# Editing an antibody Fv against a knottin domain

The target was a knottin scorpion toxin-like domain-containing protein from Caryophyllales.

Target sequence: MKHQVKPFAAIFIMLLLTLASEARMCKRPSQKFRGLCTRDTNCVSVCATEGYANGDCHGLRRRCICSKPCP

Starting Fv, numbered sequentially along each chain: VH: EVKLHQSGAELVNPGASVKISCKAPGYTFTFNNTEWVKQRPGHGLEWIGEINTKKGKTNYNEKFKDKATFTADTSSNTAYMQLSSLTSDDSAVYYCAKVTAIYWGQGTTVTVSS VL: DIELTQSPSSMYASLGERVTITCKASQDISYYVNWFQQKPGKSPKTLIYHADLLLDGVPSRFSGSGSGQDYSLIISSLEFEDMGIYYCLQNYSDPLTFGGGTKLELK

The two are predicted to dock like this:
């Protein structure tokens, strides 16, 4: 069915990332993620609510870093 | 939102095996891990383990490592759980889930006849 | 394994009432808590993830709070459709574990 707008928006971002594997990534620390980042999948889900396609736990400080293709 | 579709209910004999499937949308690369959960009345919910559906790496709850085997087909974005040597204790509803148990499948009821 | 203790195990509440359900972990789980609702014969429906983030499509009367070992799910004004069983789960460390559930029934 053609009325799955929310999944389409998030999905388009994910598909674009896979198609543009050499594209530059814009990264910033998550603004909503609280506590230590110990699982990438939790970081991904929080970053999605901030409009980012991906998220990873980074660094010794265990920070959730959101990423998306740069415009 | 992520919609997960599981295979249908199974009625099986003791000692048999069953293989449950869980299909995710093909566009969710950021949702690599598929988790499996068992639910029985009186026993609550139990995490069986997970598989990274892209890399194939598995992580089993020790309680289930001799009972469950996870596989995945990344081309169809489908994860599988095989339960072996079935007994009545394996009769339960089994769920798949993704993104650290945020998105859930509809459940697959397995009934082991005695 | 991290043990999650939910309170209460069951309760009755009236429409419009503020409902609070608690989940206490056996150790610090650093906001790694999801809350989900399950109705009889249905699959789990996540309401809150990462302690206090509302999943898209979930009514704004639901909220989460807490830190460390102590977390809560709050329904600001109970609706008829909110009947069911509520669970917390932790995804801080393996194995993922679940609370025992809270059955919520309308008076």
């Amino acid at each position: 069915m053609k009325h799955q707008v929310k999944p389409f928006a998030a999905i388009f971002i994910m598909l674009l990332l896979t198609l543009a594997s050499e594209a530059r990534m814009c990264k910033r620390p998550s603004q909503k993620f609280r506590g230590l980042c110990t699982r990438d999948t939790n970081c991904v889900s929080v970053c999605a609510t901030e409009g980012y396609a991906n998220g990873d736990c980074h660094g010794l400080r265990r920070r959730c870093i959101c990423s998306k293709p740069c415009p | 939102e992520v919609k997960l579709h599981q295979s249908g209910a199974e009625l099986v004999n003791p000692g048999a095996s069953v293989k449950i499937s869980c299909k995710a949308p093909g566009y969710t690369f950021t949702f690599n891990n598929t988790e499996w959960v068992k639910q029985r009345p009186g026993h609550g919910l139990e995490w069986i383990g997970e598989i990274n559906t892209k890399k194939g790496k598995t992580n089993y709850n020790e309680k289930f490592k001799d009972k469950a085997t996870f596989t995945a087909d990344t081309s169809s974005n489908t994860a599988y759980m095989q339960l072996s040597s079935l007994t009545s204790d394996d009769s339960a509803v089994y769920y798949c889930a993704k993104v650290t148990a945020i998105y859930w499948g509809q459940g697959t009821t397995v009934t082991v006849s005695s | 394994d991290i043990e999650l203790t939910q309170s209460p195990s069951s309760m009755y509440a009236s429409l419009g009432e503020r409902v609070t359900i608690t989940c206490k972990a056996s150790q610090d789980i650093s906001y790694y808590v999801n809350w989900f609702q399950q109705k009889p014969g249905k699959s789990p429906k996540t309401l809150i993830y990462h302690a206090d983030l509302l999943l898209d499509g979930v009514p704004s009367r639901f909220s989460g709070s807490g830190s460390g070992q102590d977390y809560s799910l709050i329904i600001s004004s109970l609706e008829f459709e909110d009947m069911g069983i509520y669970y917390c789960l932790q995804n801080y460390s393996d194995p993922l574990t679940f609370g025992g559930g809270t059955k919520l029934e309308l008076k």

Every structure and binding effect below was computed, and none was measured.

## CDR-H1 and the contacts along the target helix

Trial 1 changed heavy-chain Y to F at position 27, in CDR-H1, where the tyrosine had no lasting contact with the target. With this edit in place, the binder was predicted to bind as before. The phenylalanine made no lasting contact either, so the lost hydroxyl probably had little to do with binding. The starting design remained the incumbent.

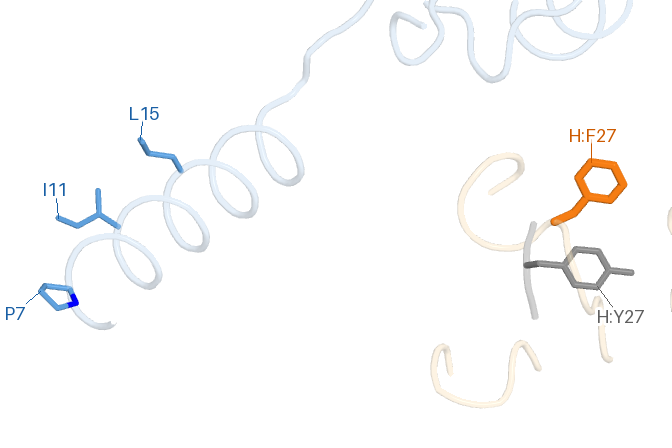
Heavy-chain Y to F at position 27, with the old side chain in gray, the new one in orange and target P7, I11 and L15 in blue. Here and below, any dashes link polar atoms that lie close in one sampled model; the text follows the consensus of the predictions, so the two can differ.

Trial 2 changed light-chain H to D at position 50, in CDR-L2. The histidine lay against target F33 and V46 and hydrogen-bonded to the backbone of target R34. The edit undermined the predicted interaction and was dropped. No reliable pose emerged, but a short, charged aspartate would plausibly replace a ring poorly beside nonpolar side chains.

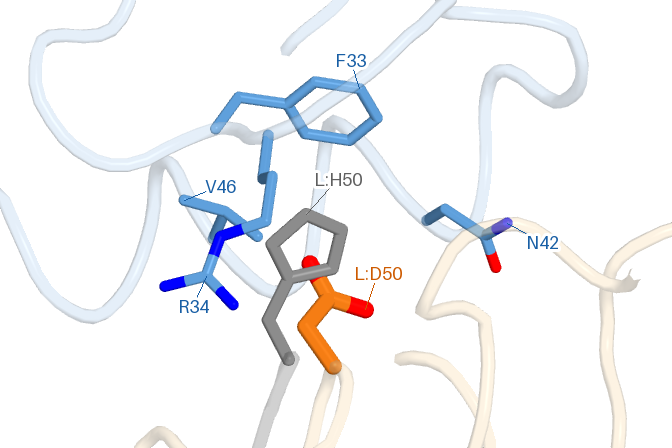
Light-chain H to D at position 50, with target F33, R34, N42 and V46.

Trial 3 paired heavy-chain I to L at position 102, in CDR-H3, with light-chain N to E at position 91, in CDR-L3. The isoleucine grazed target S45, and the asparagine hydrogen-bonded to target N42. The pair left predicted affinity lower and was set aside. The variant could not be placed with confidence. Disturbing a hydrogen bond seemed a likelier cause than reshaping a marginal contact, though the trial did not separate the edits.

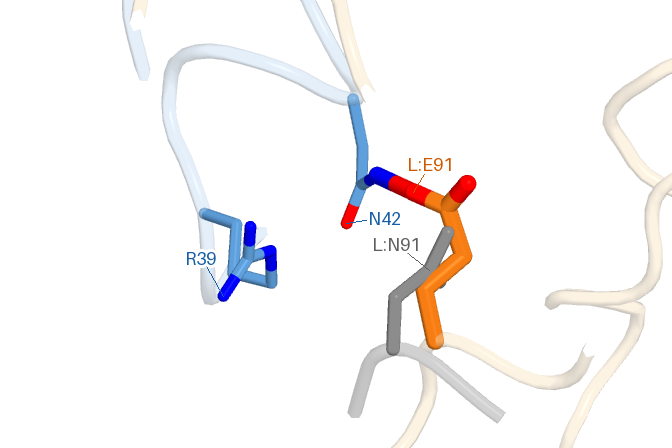
Light-chain N to E at position 91, with target R39 and N42.

Trial 4 changed light-chain L to V at position 53, in CDR-L2, where the leucine rested on target K32 and V46. When binding was modelled, the edit hurt it, so the leucine stayed. The new pose was uncertain. Valine is shorter and branches closer to the backbone, and it may have failed to reach the same surface.

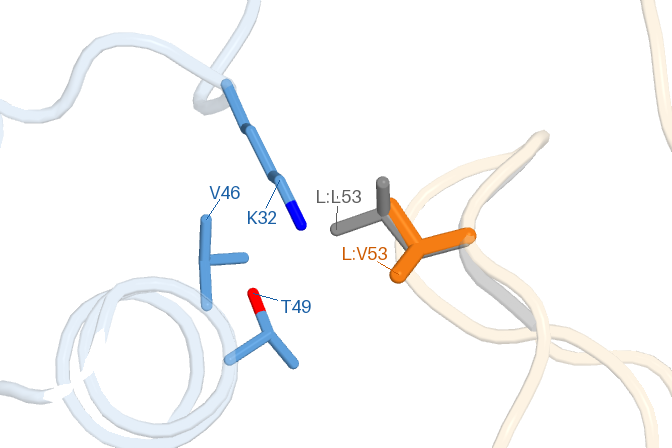
Light-chain L to V at position 53, with the variant laid onto the earlier design's pose beside target K32, V46 and T49.

## The loops facing target F33 to N42

Trial 5 changed light-chain Y to R at position 32, in CDR-L1. The tyrosine pressed against target F33, R39 and N42, and hydrogen-bonded to the target's L36 and T38 backbone and T38 side chain. In predicted standing, the variant matched the incumbent, which was retained. The arginine still met target F33 and N42 and bonded to the backbone of target R34 and L36, while light-chain Y31 lost touch with target G35. One large, hydrogen-bonding side chain had apparently stood in for another.

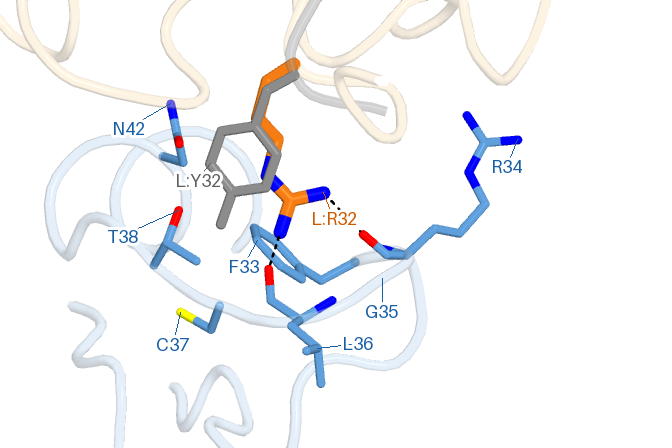
Light-chain Y to R at position 32, with target F33 through T38 and N42.

Trial 6 changed light-chain N to D at position 91, a hydrogen-bond partner of target N42. Predicted affinity went down, and the edit was discarded. There was no dependable pose to inspect. Aspartate has nearly the shape of asparagine but carries a charge and lacks the amide's donor group. This suggested that the site preferred a neutral donor, which would also fit the glutamate in trial 3.

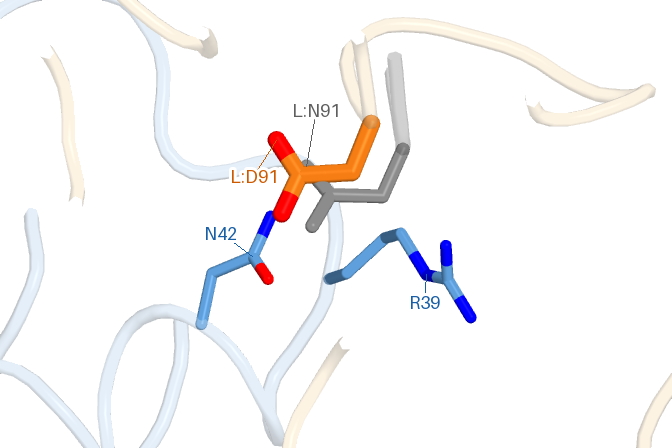
Light-chain N to D at position 91, with target R39 and N42.

Trial 7 combined heavy-chain T to L at position 100, in CDR-H3, with light-chain S to E at position 30, in CDR-L1. The threonine sat against target T41 and N42, while the serine brushed target R34, G35 and L36. Once both edits were made, the binder was predicted to hold the target more loosely, and neither was kept. Modelling gave no trustworthy pose. Either larger side chain could have crowded its site, and the leucine also removed a hydroxyl beside polar target residues.

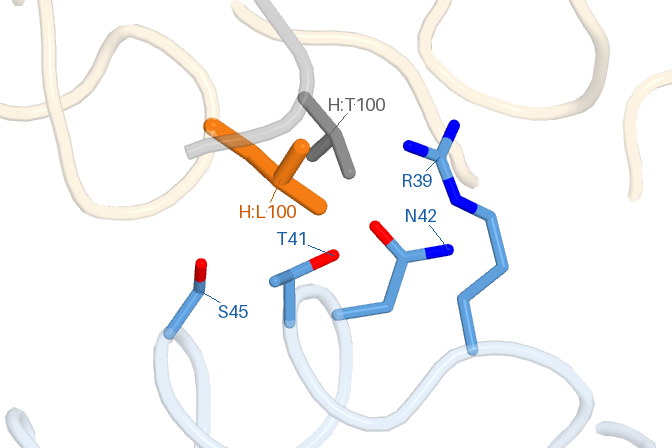
Heavy-chain T to L at position 100, with target R39, T41, N42 and S45.

Trial 8 changed light-chain Y to N at position 32, replacing the ring that touched target F33, L36, T38, R39 and N42. Due to this edit, the predicted interaction was reinforced, and the variant became the incumbent. The asparagine hydrogen-bonded to target N42. Light-chain N91 gained packing and a backbone hydrogen bond with that same residue, and the backbone of light-chain Y92 bonded to target T38. A small polar side chain may have let CDR-L3 settle closer than tyrosine or arginine allowed.

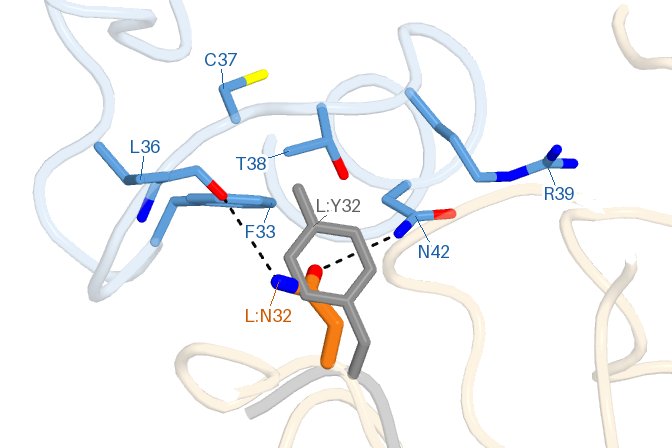
Light-chain Y to N at position 32, with target F33, L36, T38, R39 and N42.

## The heavy-chain side and target R39

Trial 9 changed heavy-chain N to E at position 33, in CDR-H1, where the asparagine leaned on target T41. The edit seemed to leave predicted affinity where it was, and the incumbent stood. The glutamate leaned on the same threonine and formed no salt bridge, so its charge presumably added little.

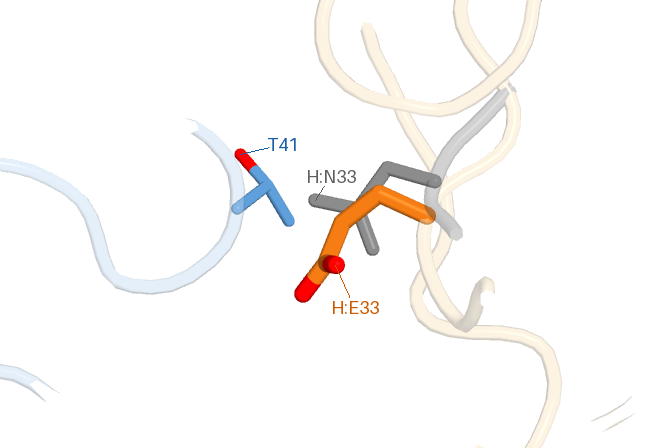
Heavy-chain N to E at position 33, with target T41.

Trial 10 joined heavy-chain I to N at position 102 with light-chain L to E at position 96, in CDR-L3. The old residues only skimmed target S45 and R39, respectively. Binding was computed for the pair, which neither helped nor hurt and was not carried forward.

The glutamate formed a salt bridge with target R39 and lay against it, while the asparagine found no regular partner. Heavy-chain N32 gained hydrogen bonds to target S45 and the target T41 backbone. Heavy-chain T100 took over contact with target S45 from heavy-chain V99, but lost its packing with target T41 and its hydrogen bond to target N42. Gains and losses may have cancelled.

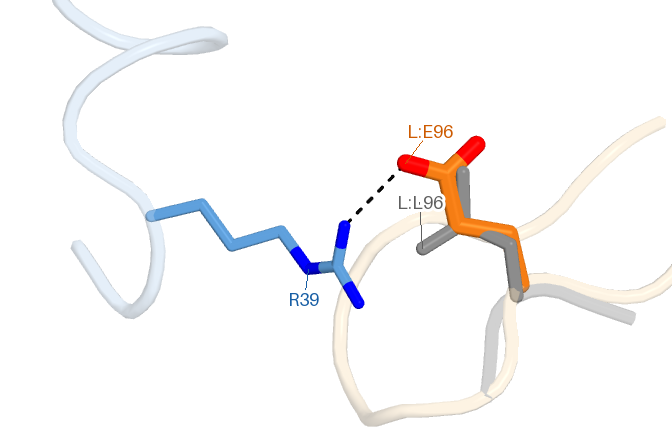
Light-chain L to E at position 96, with target R39.

Trial 11 combined heavy-chain E to W at position 50, in CDR-H2, with light-chain N to H at position 91. The glutamate had a salt bridge to target R39, and the asparagine had packing and hydrogen bonds with target N42. Set against the incumbent, the pair underperformed in the predictions and was dropped.

The histidine preserved the asparagine's contacts, but the tryptophan hardly reached target R39. Heavy-chain T100 lost its hydrogen bond to target N42, while heavy-chain K55 gained a salt bridge to target D40. Removing a countercharge from the arginine was a plausible cause, although neither edit was tested alone.

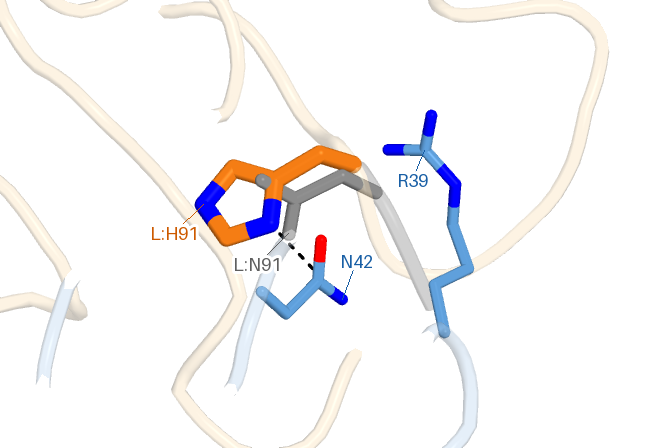
Light-chain N to H at position 91, with target R39 and N42.

Trial 12 paired heavy-chain F to W at position 31, in CDR-H1, with light-chain L to H at position 96. The phenylalanine lay on target V44 and A53, and the leucine grazed target R39. Predicted affinity fell, and neither edit was kept.

The tryptophan met target A48 and A53 and hydrogen-bonded to the latter's backbone, while the histidine stayed at the fringe of target R39. Heavy-chain T100 lost its hydrogen bond to target N42, instead bonding to and resting against target S45. Heavy-chain N33 came away from target T41, as did light-chain L53 from target V46. The pair may have shifted the Fv along the helix into a poorer fit.

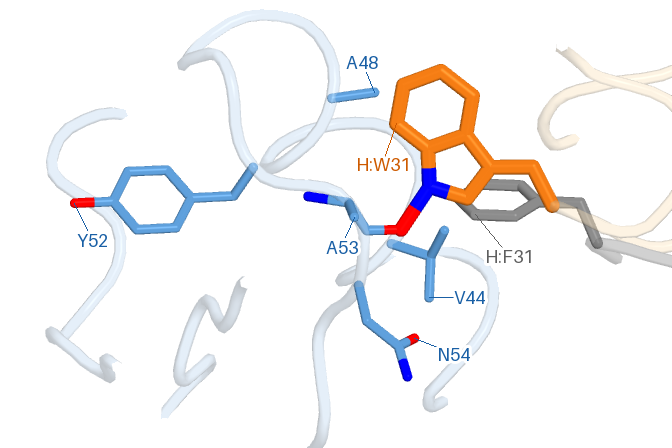
Heavy-chain F to W at position 31, with target V44, A48, Y52, A53 and N54.

## The light-chain rim

Trial 13 changed light-chain Y to K at position 31, in CDR-L1, where the ring covered target R34 and G35. With the lysine in place, the binder was predicted to bind far more loosely, so the tyrosine stayed. No convincing pose was found. A flat ring suits the exposed backbone at a glycine, and lysine probably forfeited that fit while bringing positive charge near the target's arginine.

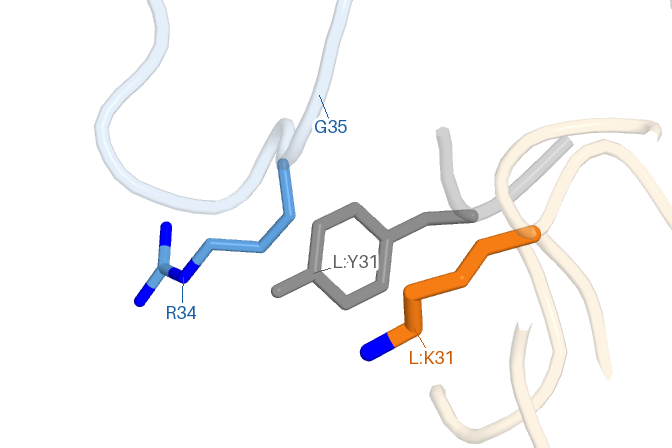
Light-chain Y to K at position 31, with target R34 and G35.

Trial 14 changed light-chain Y to F at position 92, in CDR-L3. The tyrosine rested against target T38 and hydrogen-bonded to it through its own backbone. The edit strengthened the predicted interaction and joined the incumbent. The phenylalanine made the same contacts, so these did not explain the gain, though they suggested that the hydroxyl was dispensable.

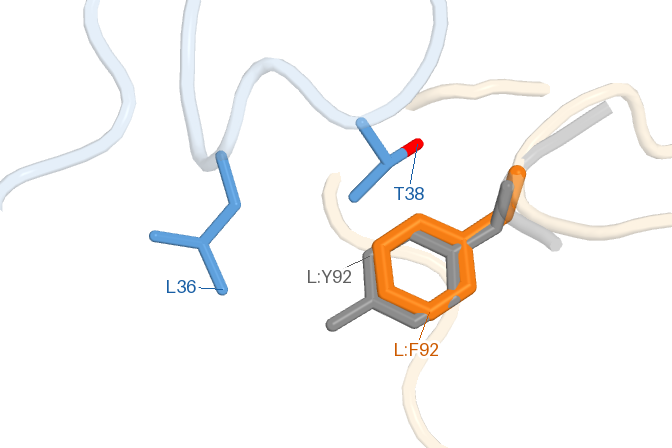
Light-chain Y to F at position 92, with target L36 and T38.

Trial 15 changed light-chain L to Y at position 53, where the leucine touched target K32 and V46. This left modelled affinity lower, and the incumbent was retained. The tyrosine lay along target K32 and bonded to its backbone but no longer met target V46. New hydrogen bonds linked light-chain Y49 to target T49 and the light-chain H50 backbone to target R34.

However, heavy-chain E35 lost a salt bridge to target R39, light-chain S30 lost its bond to the target L36 backbone, and light-chain Y31 left target G35. Taken with trial 4, this suggested a site sized for leucine, with valine too short and tyrosine bulky enough to disturb distant contacts.

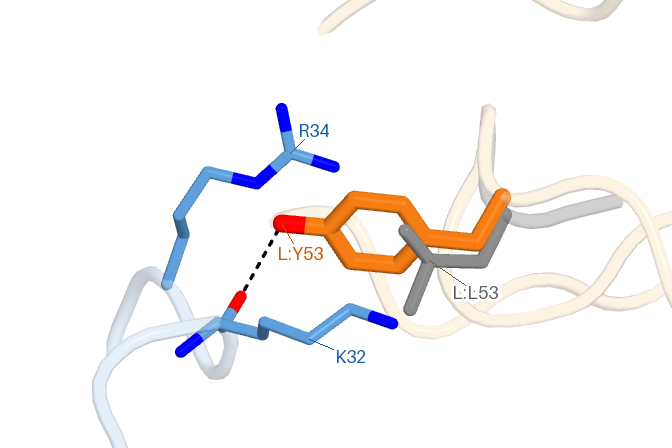
Light-chain L to Y at position 53, with the old binder laid onto the new pose beside target K32 and R34.

Trial 16 combined light-chain Y to F at position 49, in the framework, with light-chain D to E at position 94, in CDR-L3. The tyrosine sat on target V46 and T49, and the aspartate formed a salt bridge with target R39. Binding was computed for the pair, which helped greatly, and the variant became the incumbent.

The phenylalanine covered target S45 as well as V46 and T49, and the glutamate kept the salt bridge. The heavy-chain T100 backbone gained a hydrogen bond to target T41, which heavy-chain N33 no longer touched. A less polar ring may have seated better on the helix, and a longer acid may have reached the arginine more easily, but neither edit could be credited alone.

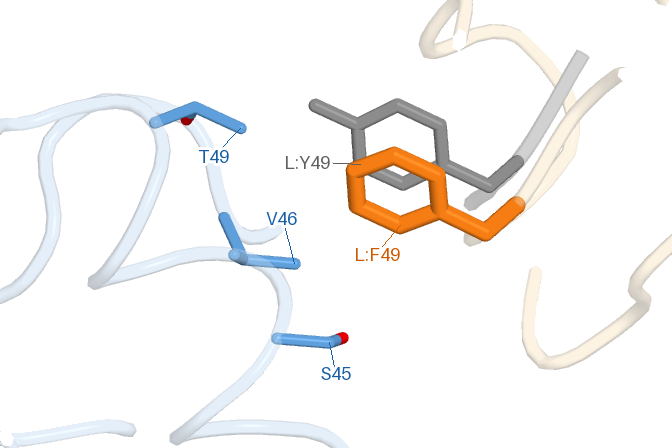
Light-chain Y to F at position 49, with target S45, V46 and T49.

## The whole interface

The best design came from trial 16. It had a confidently modelled interface and was predicted to bind far better than the start. It carried only light-chain edits: Y to N at position 32, Y to F at position 49, Y to F at position 92 and D to E at position 94.

Final Fv: VH: EVKLHQSGAELVNPGASVKISCKAPGYTFTFNNTEWVKQRPGHGLEWIGEINTKKGKTNYNEKFKDKATFTADTSSNTAYMQLSSLTSDDSAVYYCAKVTAIYWGQGTTVTVSS VL: DIELTQSPSSMYASLGERVTITCKASQDISYNVNWFQQKPGKSPKTLIFHADLLLDGVPSRFSGSGSGQDYSLIISSLEFEDMGIYYCLQNFSEPLTFGGGTKLELK

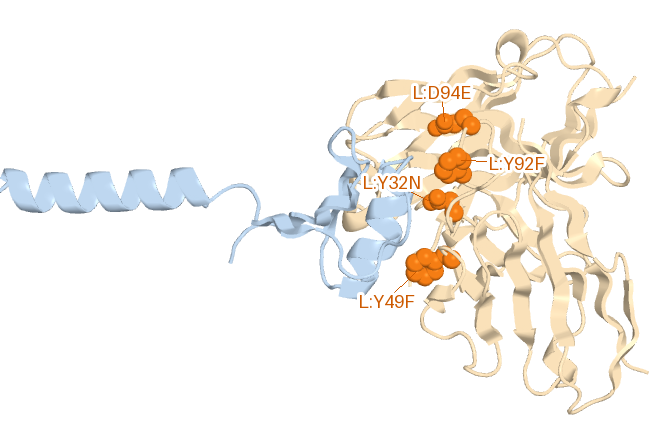
The final complex, with the target in pale blue, the binder in pale orange and the side chains that differ from the start as orange spheres.

Around target N42, the predictions favored compact, neutral hydrogen-bonding residues: light-chain N32 and N91 and heavy-chain T100. They favored acids opposite the target's arginines, with heavy-chain E50 and light-chain E94 at R39 and the unedited light-chain D52 at R34. A further acid near target R39, tried in a pair, brought no net gain. For packing, they favored rings at light-chain 31 and 50 over the target's F33 to G35 loop, light-chain F92 on target T38, and nonpolar light-chain F49 and L53 on the helix around target V46.

The predictions argued most strongly against lysine at light-chain 31, and also against acids at light-chain 50 or 91 and a shorter or bulkier residue at light-chain 53. Large hydrophobic residues at heavy-chain 50 and 100 were suspect too, though only from paired edits. New contacts were no guarantee of better predicted binding when established ones were lost elsewhere.